Reading substitutions in a minibinder against an archaeal DUF5655 domain-containing protein

Target sequence: MEWVKNPTLLPLWDRLRVIAKEHEGALDLLRDDPGYYKLVRKRSGSQFDPFLAICIQRQHVSLYLTPLYRHPHLTSEMPAVLRTHKTGKCTLRFFAEDDAAIEHVGALLQNSLMAWVEAGLIR

Starting binder, 63 residues: MDELEVLLKAFMGLESGDRRARRIVREFIRRHGLRAVVEIFRDMFGPDGPFDEEDFEEIERSR

Predicted complex (target, then binder):
Amino acid sequence: MEWVKNPTLLPLWDRLRVIAKEHEGALDLLRDDPGYYKLVRKRSGSQFDPFLAICIQRQHVSLYLTPLYRHPHLTSEMPAVLRTHKTGKCTLRFFAEDDAAIEHVGALLQNSLMAWVEAGLIR
Amino acid sequence: MDELEVLLKAFMGLESGDRRARRIVREFIRRHGLRAVVEIFRDMFGPDGPFDEEDFEEIERSR
């Protein structure tokens, strides 16, 4: 499979992936291939509920984060420098490894995880 | 159950070839139309998302 559409984005992808790996204890790792990283809800019977995916695209790295869909406070509470990276309800785009907005991703992921805890999706 | 949340989860499954996800998307296309599903996909994932109208046309035609 061709997950690395642009190899120059691998360092950026890996930086975001390292941040997301801090949350693997509360979630299940479904995929961790170069250019495609995905976390899902831990032990939900026979169902997989995606939490996030981090994917290399042609000119950027996408962070898909499903809690943003049901929990709009996650968007309103994120710093403006990060919020401007939002392109759809569930998607943030990153273009450069040295982007200062990336330092705020960890807090966004923690808040997103807490939203799932409060909704009863994670214990 | 929120239908859009079901569709969101199905969209996330398309990249890995999940056949249940593909079936769910096909049923949404048949009920709501191709254009509506493409517009919802773009709303959720932005204009740079991994699937275009042609991908959804293929899903509509599939068994």

The site spans the target's strand residues Tyr36, Lys38, Asp49, Pro50, Tyr64, Thr91 and Arg93, a helix carrying Thr66, Tyr69 and Arg70, and a loop holding Lys89 and Cys90. The binder meets it mainly through helix 1 and the end of helix 3. All structures and binding outcomes here are computed, not measured.

Each mutant is made from, and compared with, the baseline: the best design so far, initially the starting binder. Substitutions always refer to the binder.

Should p.Leu8Asn be avoided? Leu8, in helix 1, packs against the target's Thr66, Tyr69 and Cys90.

Prediction: Yes, binding drops sharply, and no reliable complex emerges. A polar amide is probably a poor substitute for leucine on this largely nonpolar patch.

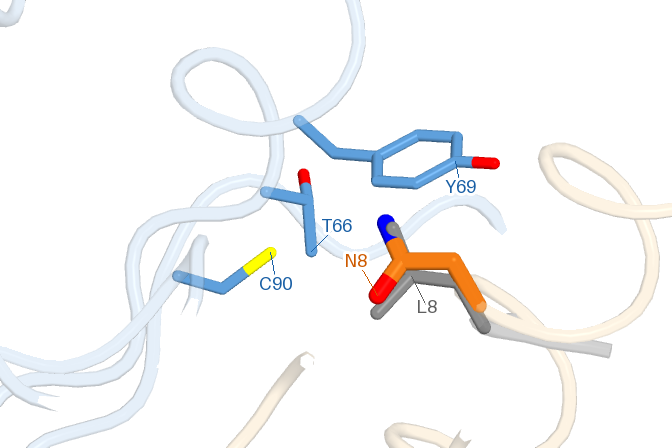
The site of p.Leu8Asn by target Thr66, Tyr69 and Cys90, with the old side chain gray, the new one orange and target residues blue. In every panel, a dashed line is a polar contact in that particular model; only those that persist from model to model count as bonds in the text.

Does p.Leu8Val, which puts a smaller hydrophobic residue against the same three target residues, tend to improve or spoil predicted binding?

Prediction: It tends to spoil it. Val8 keeps Tyr69 but loses Thr66 and Cys90, although binder Met12 and Met44 pick up packing elsewhere. Valine appears too short to fill the space.

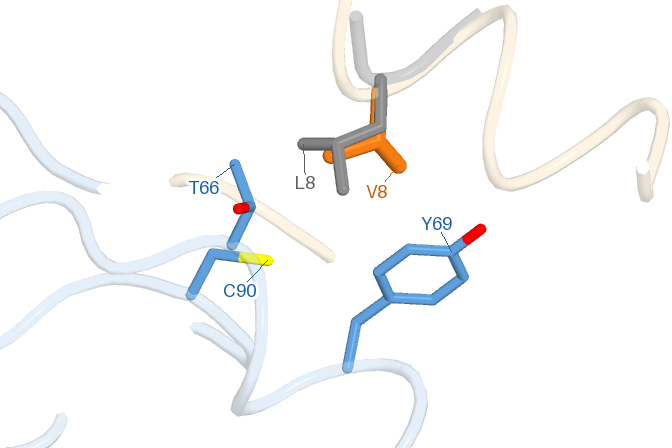
A view of p.Leu8Val with target Thr66, Tyr69 and Cys90.

Is the binder predicted to bind better or worse after p.Gly13Tyr/p.Met44Asn? Gly13, in helix 1, only grazes target Lys38. Met44, in helix 3, rests on target Tyr69, while its backbone hydrogen-bonds to Lys89, Cys90 and Thr91.

Prediction: Neither; it should be similar. Tyr13 reaches the target's Leu30, Phe48 and Pro50, while Asn44 keeps the backbone bonds but loses the Tyr69 packing. Gains and losses may cancel, and the baseline stays.

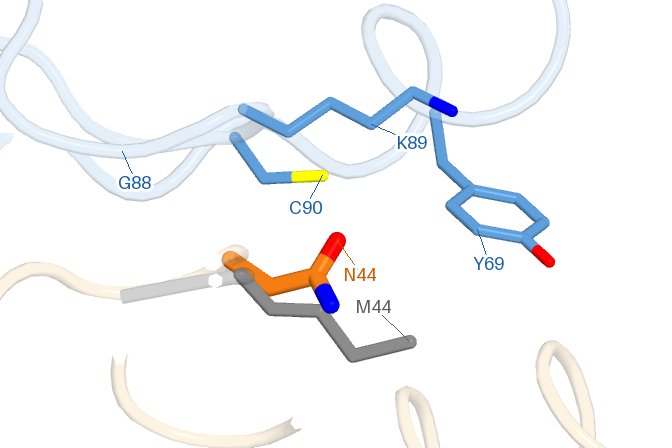
The p.Met44Asn substitution near target Tyr69, Gly88, Lys89 and Cys90.

Should p.Glu15Ala/p.Gly46Met be avoided? Glu15, in helix 1, lies against target Tyr36, and Gly46, in the loop after helix 3, brushes target Thr87 and Gly88.

Prediction: Yes, binding falls steeply, with no dependable docking. Alanine may give up useful packing, and methionine may crowd a turn suited to glycine, but the two effects cannot be separated.

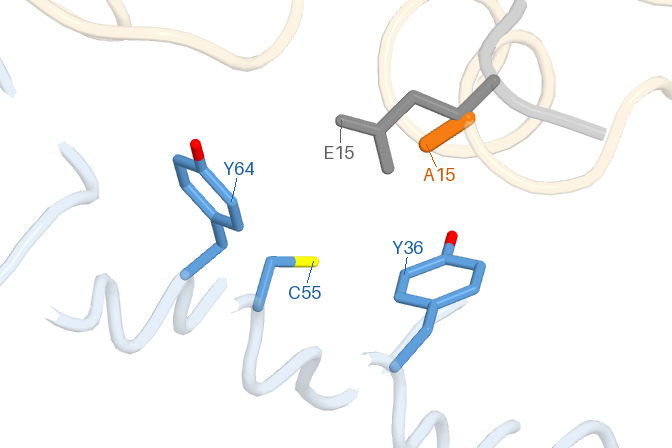
The p.Glu15Ala substitution near target Tyr36, Cys55 and Tyr64.

Is p.Glu15Gly/p.Phe45Trp expected to help or harm binding? Glu15 contacts target Tyr36, and Phe45, in helix 3, packs against target Tyr64.

Prediction: It harms it greatly, leaving the binder's placement uncertain. Glycine could loosen helix 1, and tryptophan could be too bulky beside Tyr64. Either or both may be responsible.

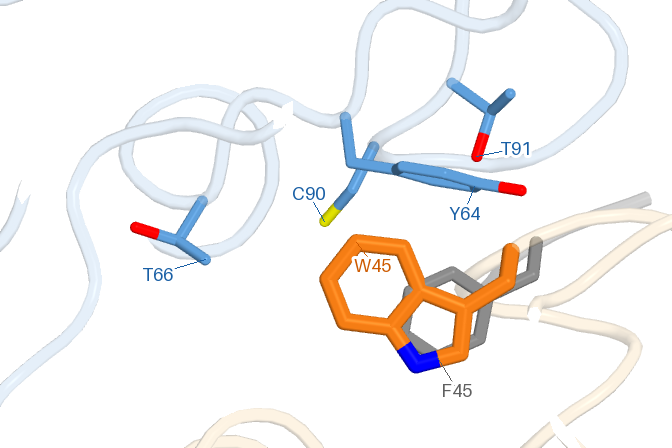
The p.Phe45Trp substitution among target Tyr64, Thr66, Cys90 and Thr91.

Would modelled binding be stronger or weaker after p.Glu15Ala/p.Asp43Glu? Glu15 again starts on target Tyr36. Asp43, in helix 3, holds target Lys89 through packing, a salt bridge and a backbone hydrogen bond.

Prediction: Weaker. Glu43 preserves all those links, but Ala15 only skims target Trp3 and Tyr36. Binder Ser16 gains contacts with target Arg31 and Tyr36, while Met44 loses its bond to target Thr91. Reduced packing at position 15 may contribute. Since this mutant still docks, Ala15 alone seems unlikely to explain the collapse of p.Glu15Ala/p.Gly46Met.

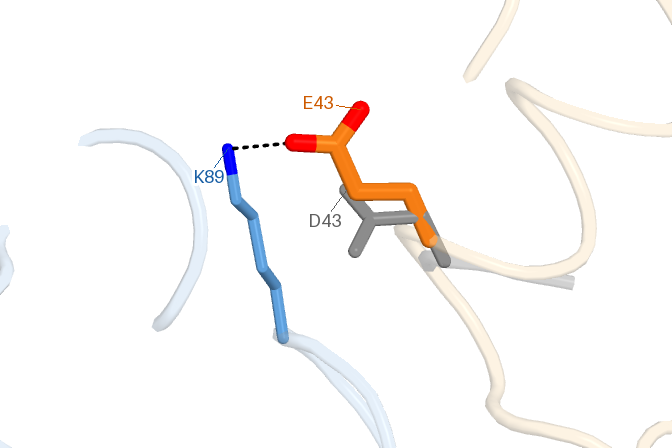
The p.Asp43Glu substitution beside target Lys89.

Should one steer clear of p.Leu8Glu? It places an acid where leucine meets the target's Thr66, Tyr69 and Cys90.

Prediction: Yes, binding is far poorer, and no credible complex forms. Burying a charge is probably too costly, even with target Arg70 nearby.

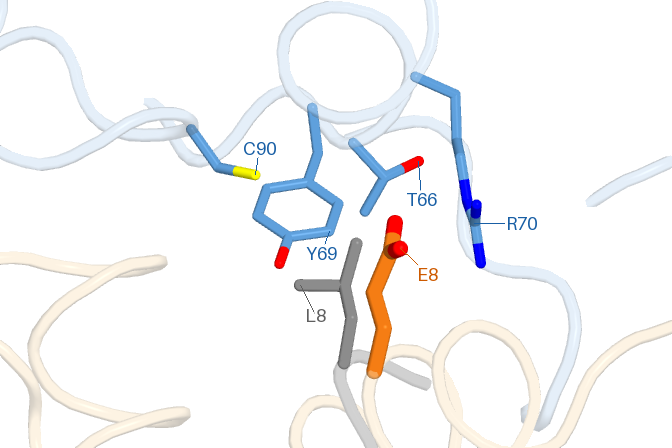
A view of p.Leu8Glu with target Thr66, Tyr69, Arg70 and Cys90.

Does p.Phe45Glu tend to improve or spoil computed binding? It replaces the ring that sits against target Tyr64.

Prediction: It spoils it badly, and the model finds no convincing arrangement. This single substitution suggests that the spot needs nonpolar packing, which a carboxylate cannot supply.

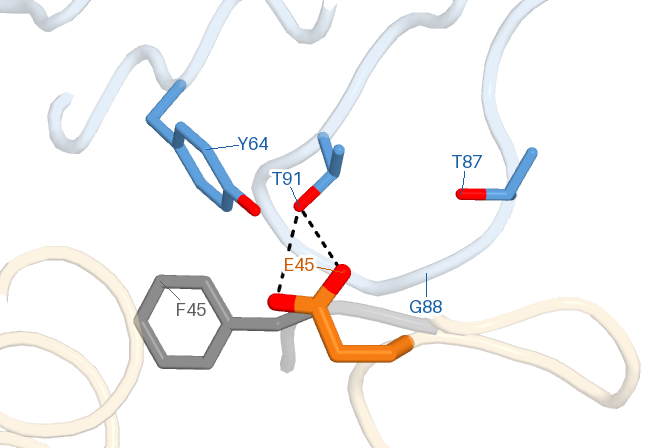
A view of p.Phe45Glu with target Tyr64, Thr87, Gly88 and Thr91.

Would the binder fare better or worse with p.Lys9Glu? Lys9, in helix 1, packs on the target's Asp49 and Pro50 and forms a salt bridge with Asp49.

Prediction: Much worse, with no trustworthy binding mode. The reversed charge probably repels Asp49.

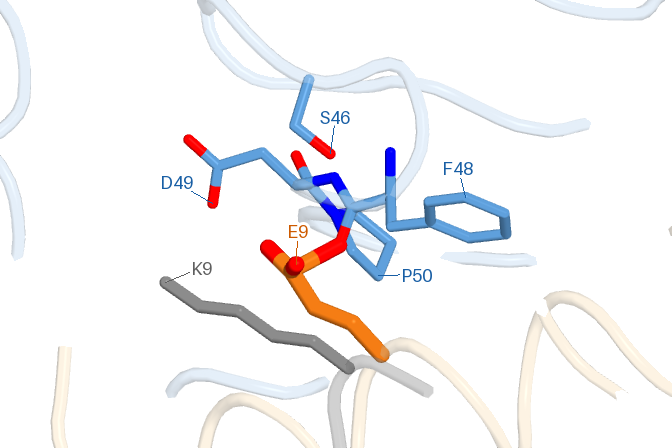
A view of p.Lys9Glu with target Ser46, Phe48, Asp49 and Pro50.

Should p.Leu8Thr be avoided? Here a small, branched alcohol takes leucine's place against target Thr66, Tyr69 and Cys90.

Prediction: Yes, binding drops heavily and the docking becomes unreliable. Threonine resembles valine in shape but fares worse, suggesting that polarity adds to the cost of being short.

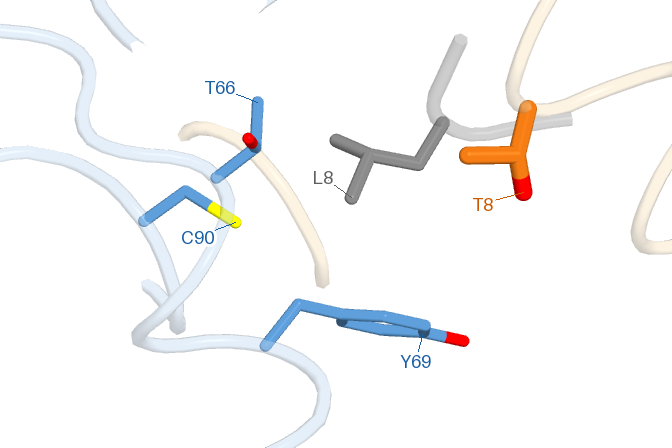
A view of p.Leu8Thr with target Thr66, Tyr69 and Cys90.

Is p.Met44Leu expected to improve or spoil binding? Met44 lays its side chain on target Tyr69 and bonds through its backbone to Lys89, Cys90 and Thr91.

Prediction: It improves it. Leu44 keeps all of this and also packs against Lys89, while binder Asp2 and Glu5 gain packing on Tyr69. The branched, less flexible side chain may fit more snugly between the target's helix and loop. This mutant becomes the baseline.

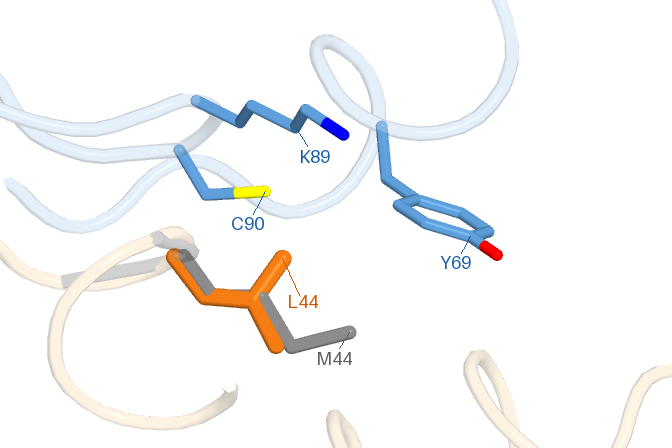
A view of p.Met44Leu with target Tyr69, Lys89 and Cys90.

Would the binder be predicted to bind better or worse after p.Glu5Asp/p.Asp18Lys? Glu5, in helix 1, now packs on target Tyr69 and pairs with Arg70. Asp18, in a loop, lightly touches target Gln47 and Phe48.

Prediction: Far worse. Asp5 retains the salt bridge but loses Tyr69, as does binder Asp2, and Lys18 merely grazes target Leu30. The shorter acid may weaken the hold on Tyr69, though the charge reversal at position 18 could also matter.

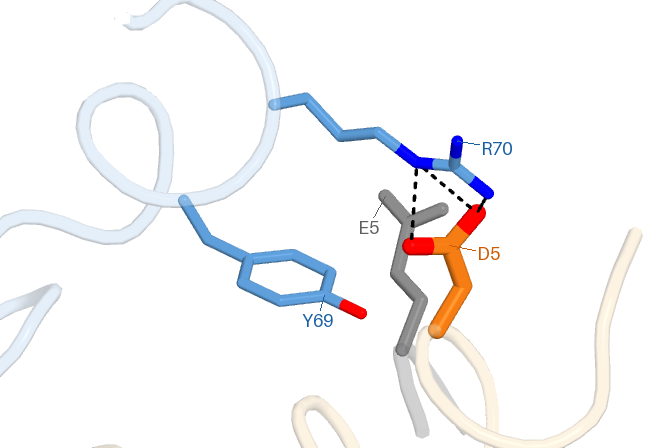
The p.Glu5Asp substitution beside target Tyr69 and Arg70.

Should p.Asp2Trp be avoided? Asp2, just before helix 1, packs against and hydrogen-bonds to target Tyr69, and forms a salt bridge with Arg70.

Prediction: Yes, binding declines. Trp2 makes no lasting contact with the target, so its large ring apparently offers nothing in return for the lost polar links.

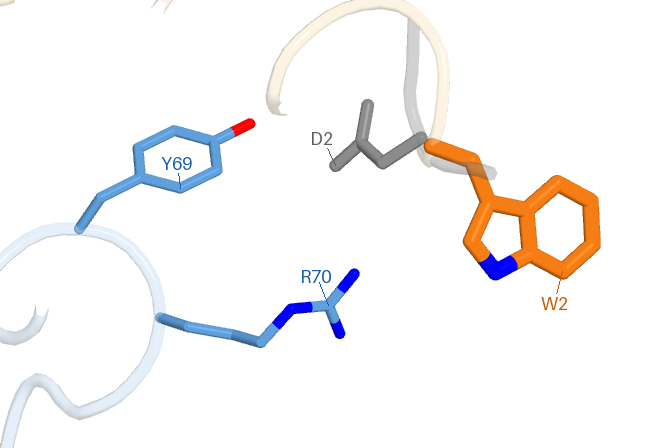
A view of p.Asp2Trp with target Tyr69 and Arg70.

Does p.Glu5Ala tend to help or hurt modelled binding? It trims the side chain that lies on target Tyr69 and pairs with Arg70.

Prediction: It hurts considerably. Ala5 hardly reaches either residue, and binder Asp2 stops packing on Tyr69. Together with the Asp5 mutant, this suggests that glutamate's length matters, probably along with its charge.

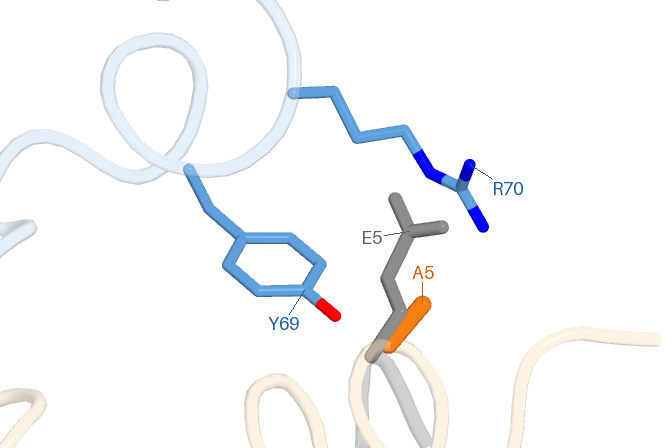
A view of p.Glu5Ala with target Tyr69 and Arg70.

Would predicted binding be better or worse after p.Lys9Tyr? In the current baseline, Lys9 rests on the target's Phe48 and Pro50 and forms a salt bridge with Asp49.

Prediction: Better. Tyr9 gives up the salt bridge but packs against target Asp49, Pro50 and Thr66. Its broad ring seems to repay the loss, so the trouble with Glu9 was probably more than a missing positive charge. The baseline now carries Tyr9 and Leu44.

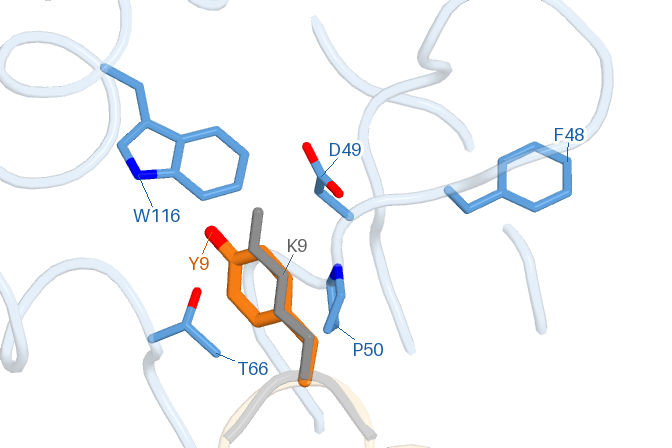
A view of p.Lys9Tyr with target Phe48, Asp49, Pro50, Thr66 and Trp116.

Should p.Glu15Met/p.Ser16Asp be avoided? In this baseline, Glu15 packs on target Trp3 and pairs with target Lys5, while its helix 1 neighbor Ser16 touches target Tyr36.

Prediction: No, it boosts binding. Met15 packs against the target's Trp3, Tyr36 and Tyr64. Asp16 forms salt bridges with Arg31 and Lys38, and both packs on and hydrogen-bonds to Tyr36. A nonpolar chain among aromatic rings and an acid between two bases both look well matched, but neither is tested alone. Both join the baseline.

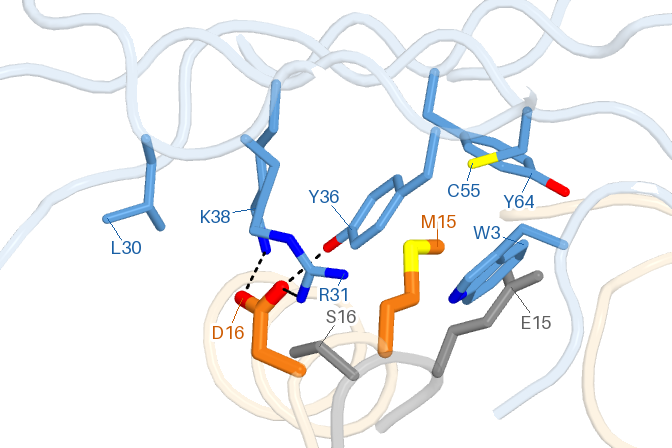
A view of p.Glu15Met/p.Ser16Asp with target Trp3, Arg31, Tyr36, Lys38 and Tyr64.

Does p.Glu54Ala tend to improve or spoil computed binding? Glu54, in helix 4, has no persistent contact with the target.

Prediction: It seems to do neither. Ala54 also stays clear of the target, which probably explains the indifference. The baseline is unchanged.

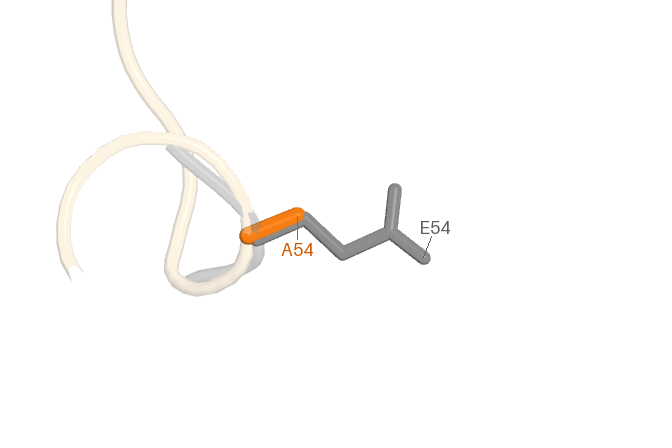
A view of p.Glu54Ala, with no target residue near enough to be drawn.

The best design overall is p.Lys9Tyr/p.Glu15Met/p.Ser16Asp/p.Met44Leu. It has a confidently modelled interface and is predicted to bind far better than the starting binder.

Final sequence: MDELEVLLYAFMGLMDGDRRARRIVREFIRRHGLRAVVEIFRDLFGPDGPFDEEDFEEIERSR

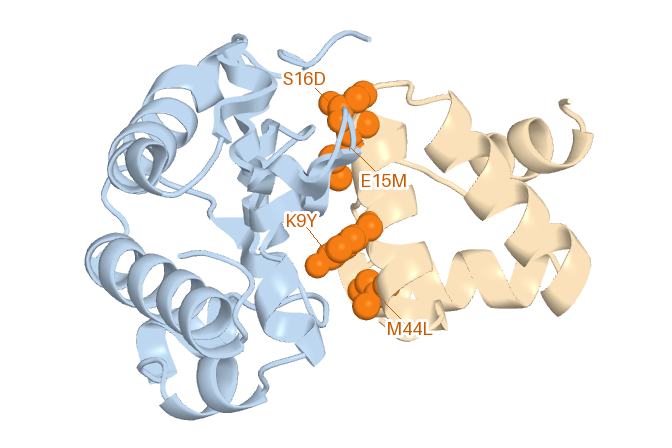
The whole final complex, with the target pale blue, the binder pale orange and side chains that differ from the start as orange spheres.

For this target, the predictions favor a nonpolar center. Binder Leu8 covers target Thr66, Tyr69 and Cys90, Phe45 meets Tyr64, and Met12, never varied, spans Pro50, Tyr64 and Thr66. Leucine suits position 44, where the binder's backbone bonds to target residues 89 to 91, and tyrosine suits position 9, over Asp49 and Pro50. Methionine at 15, facing the target's aromatic rings, is favored in combination with aspartate at 16.

Around that center, the predictions favor acids facing the target's basic residues: Glu5 at Arg70 and Asp16 at Arg31 and Lys38, with Asp43 at Lys89 and Asp48 at Arg93 retained from the start. Asp2 adds a hydrogen bond to Tyr69. They disfavor smaller or polar residues at binder position 8, glutamate at 9 or 45, a shortened side chain at 5 and tryptophan at 2.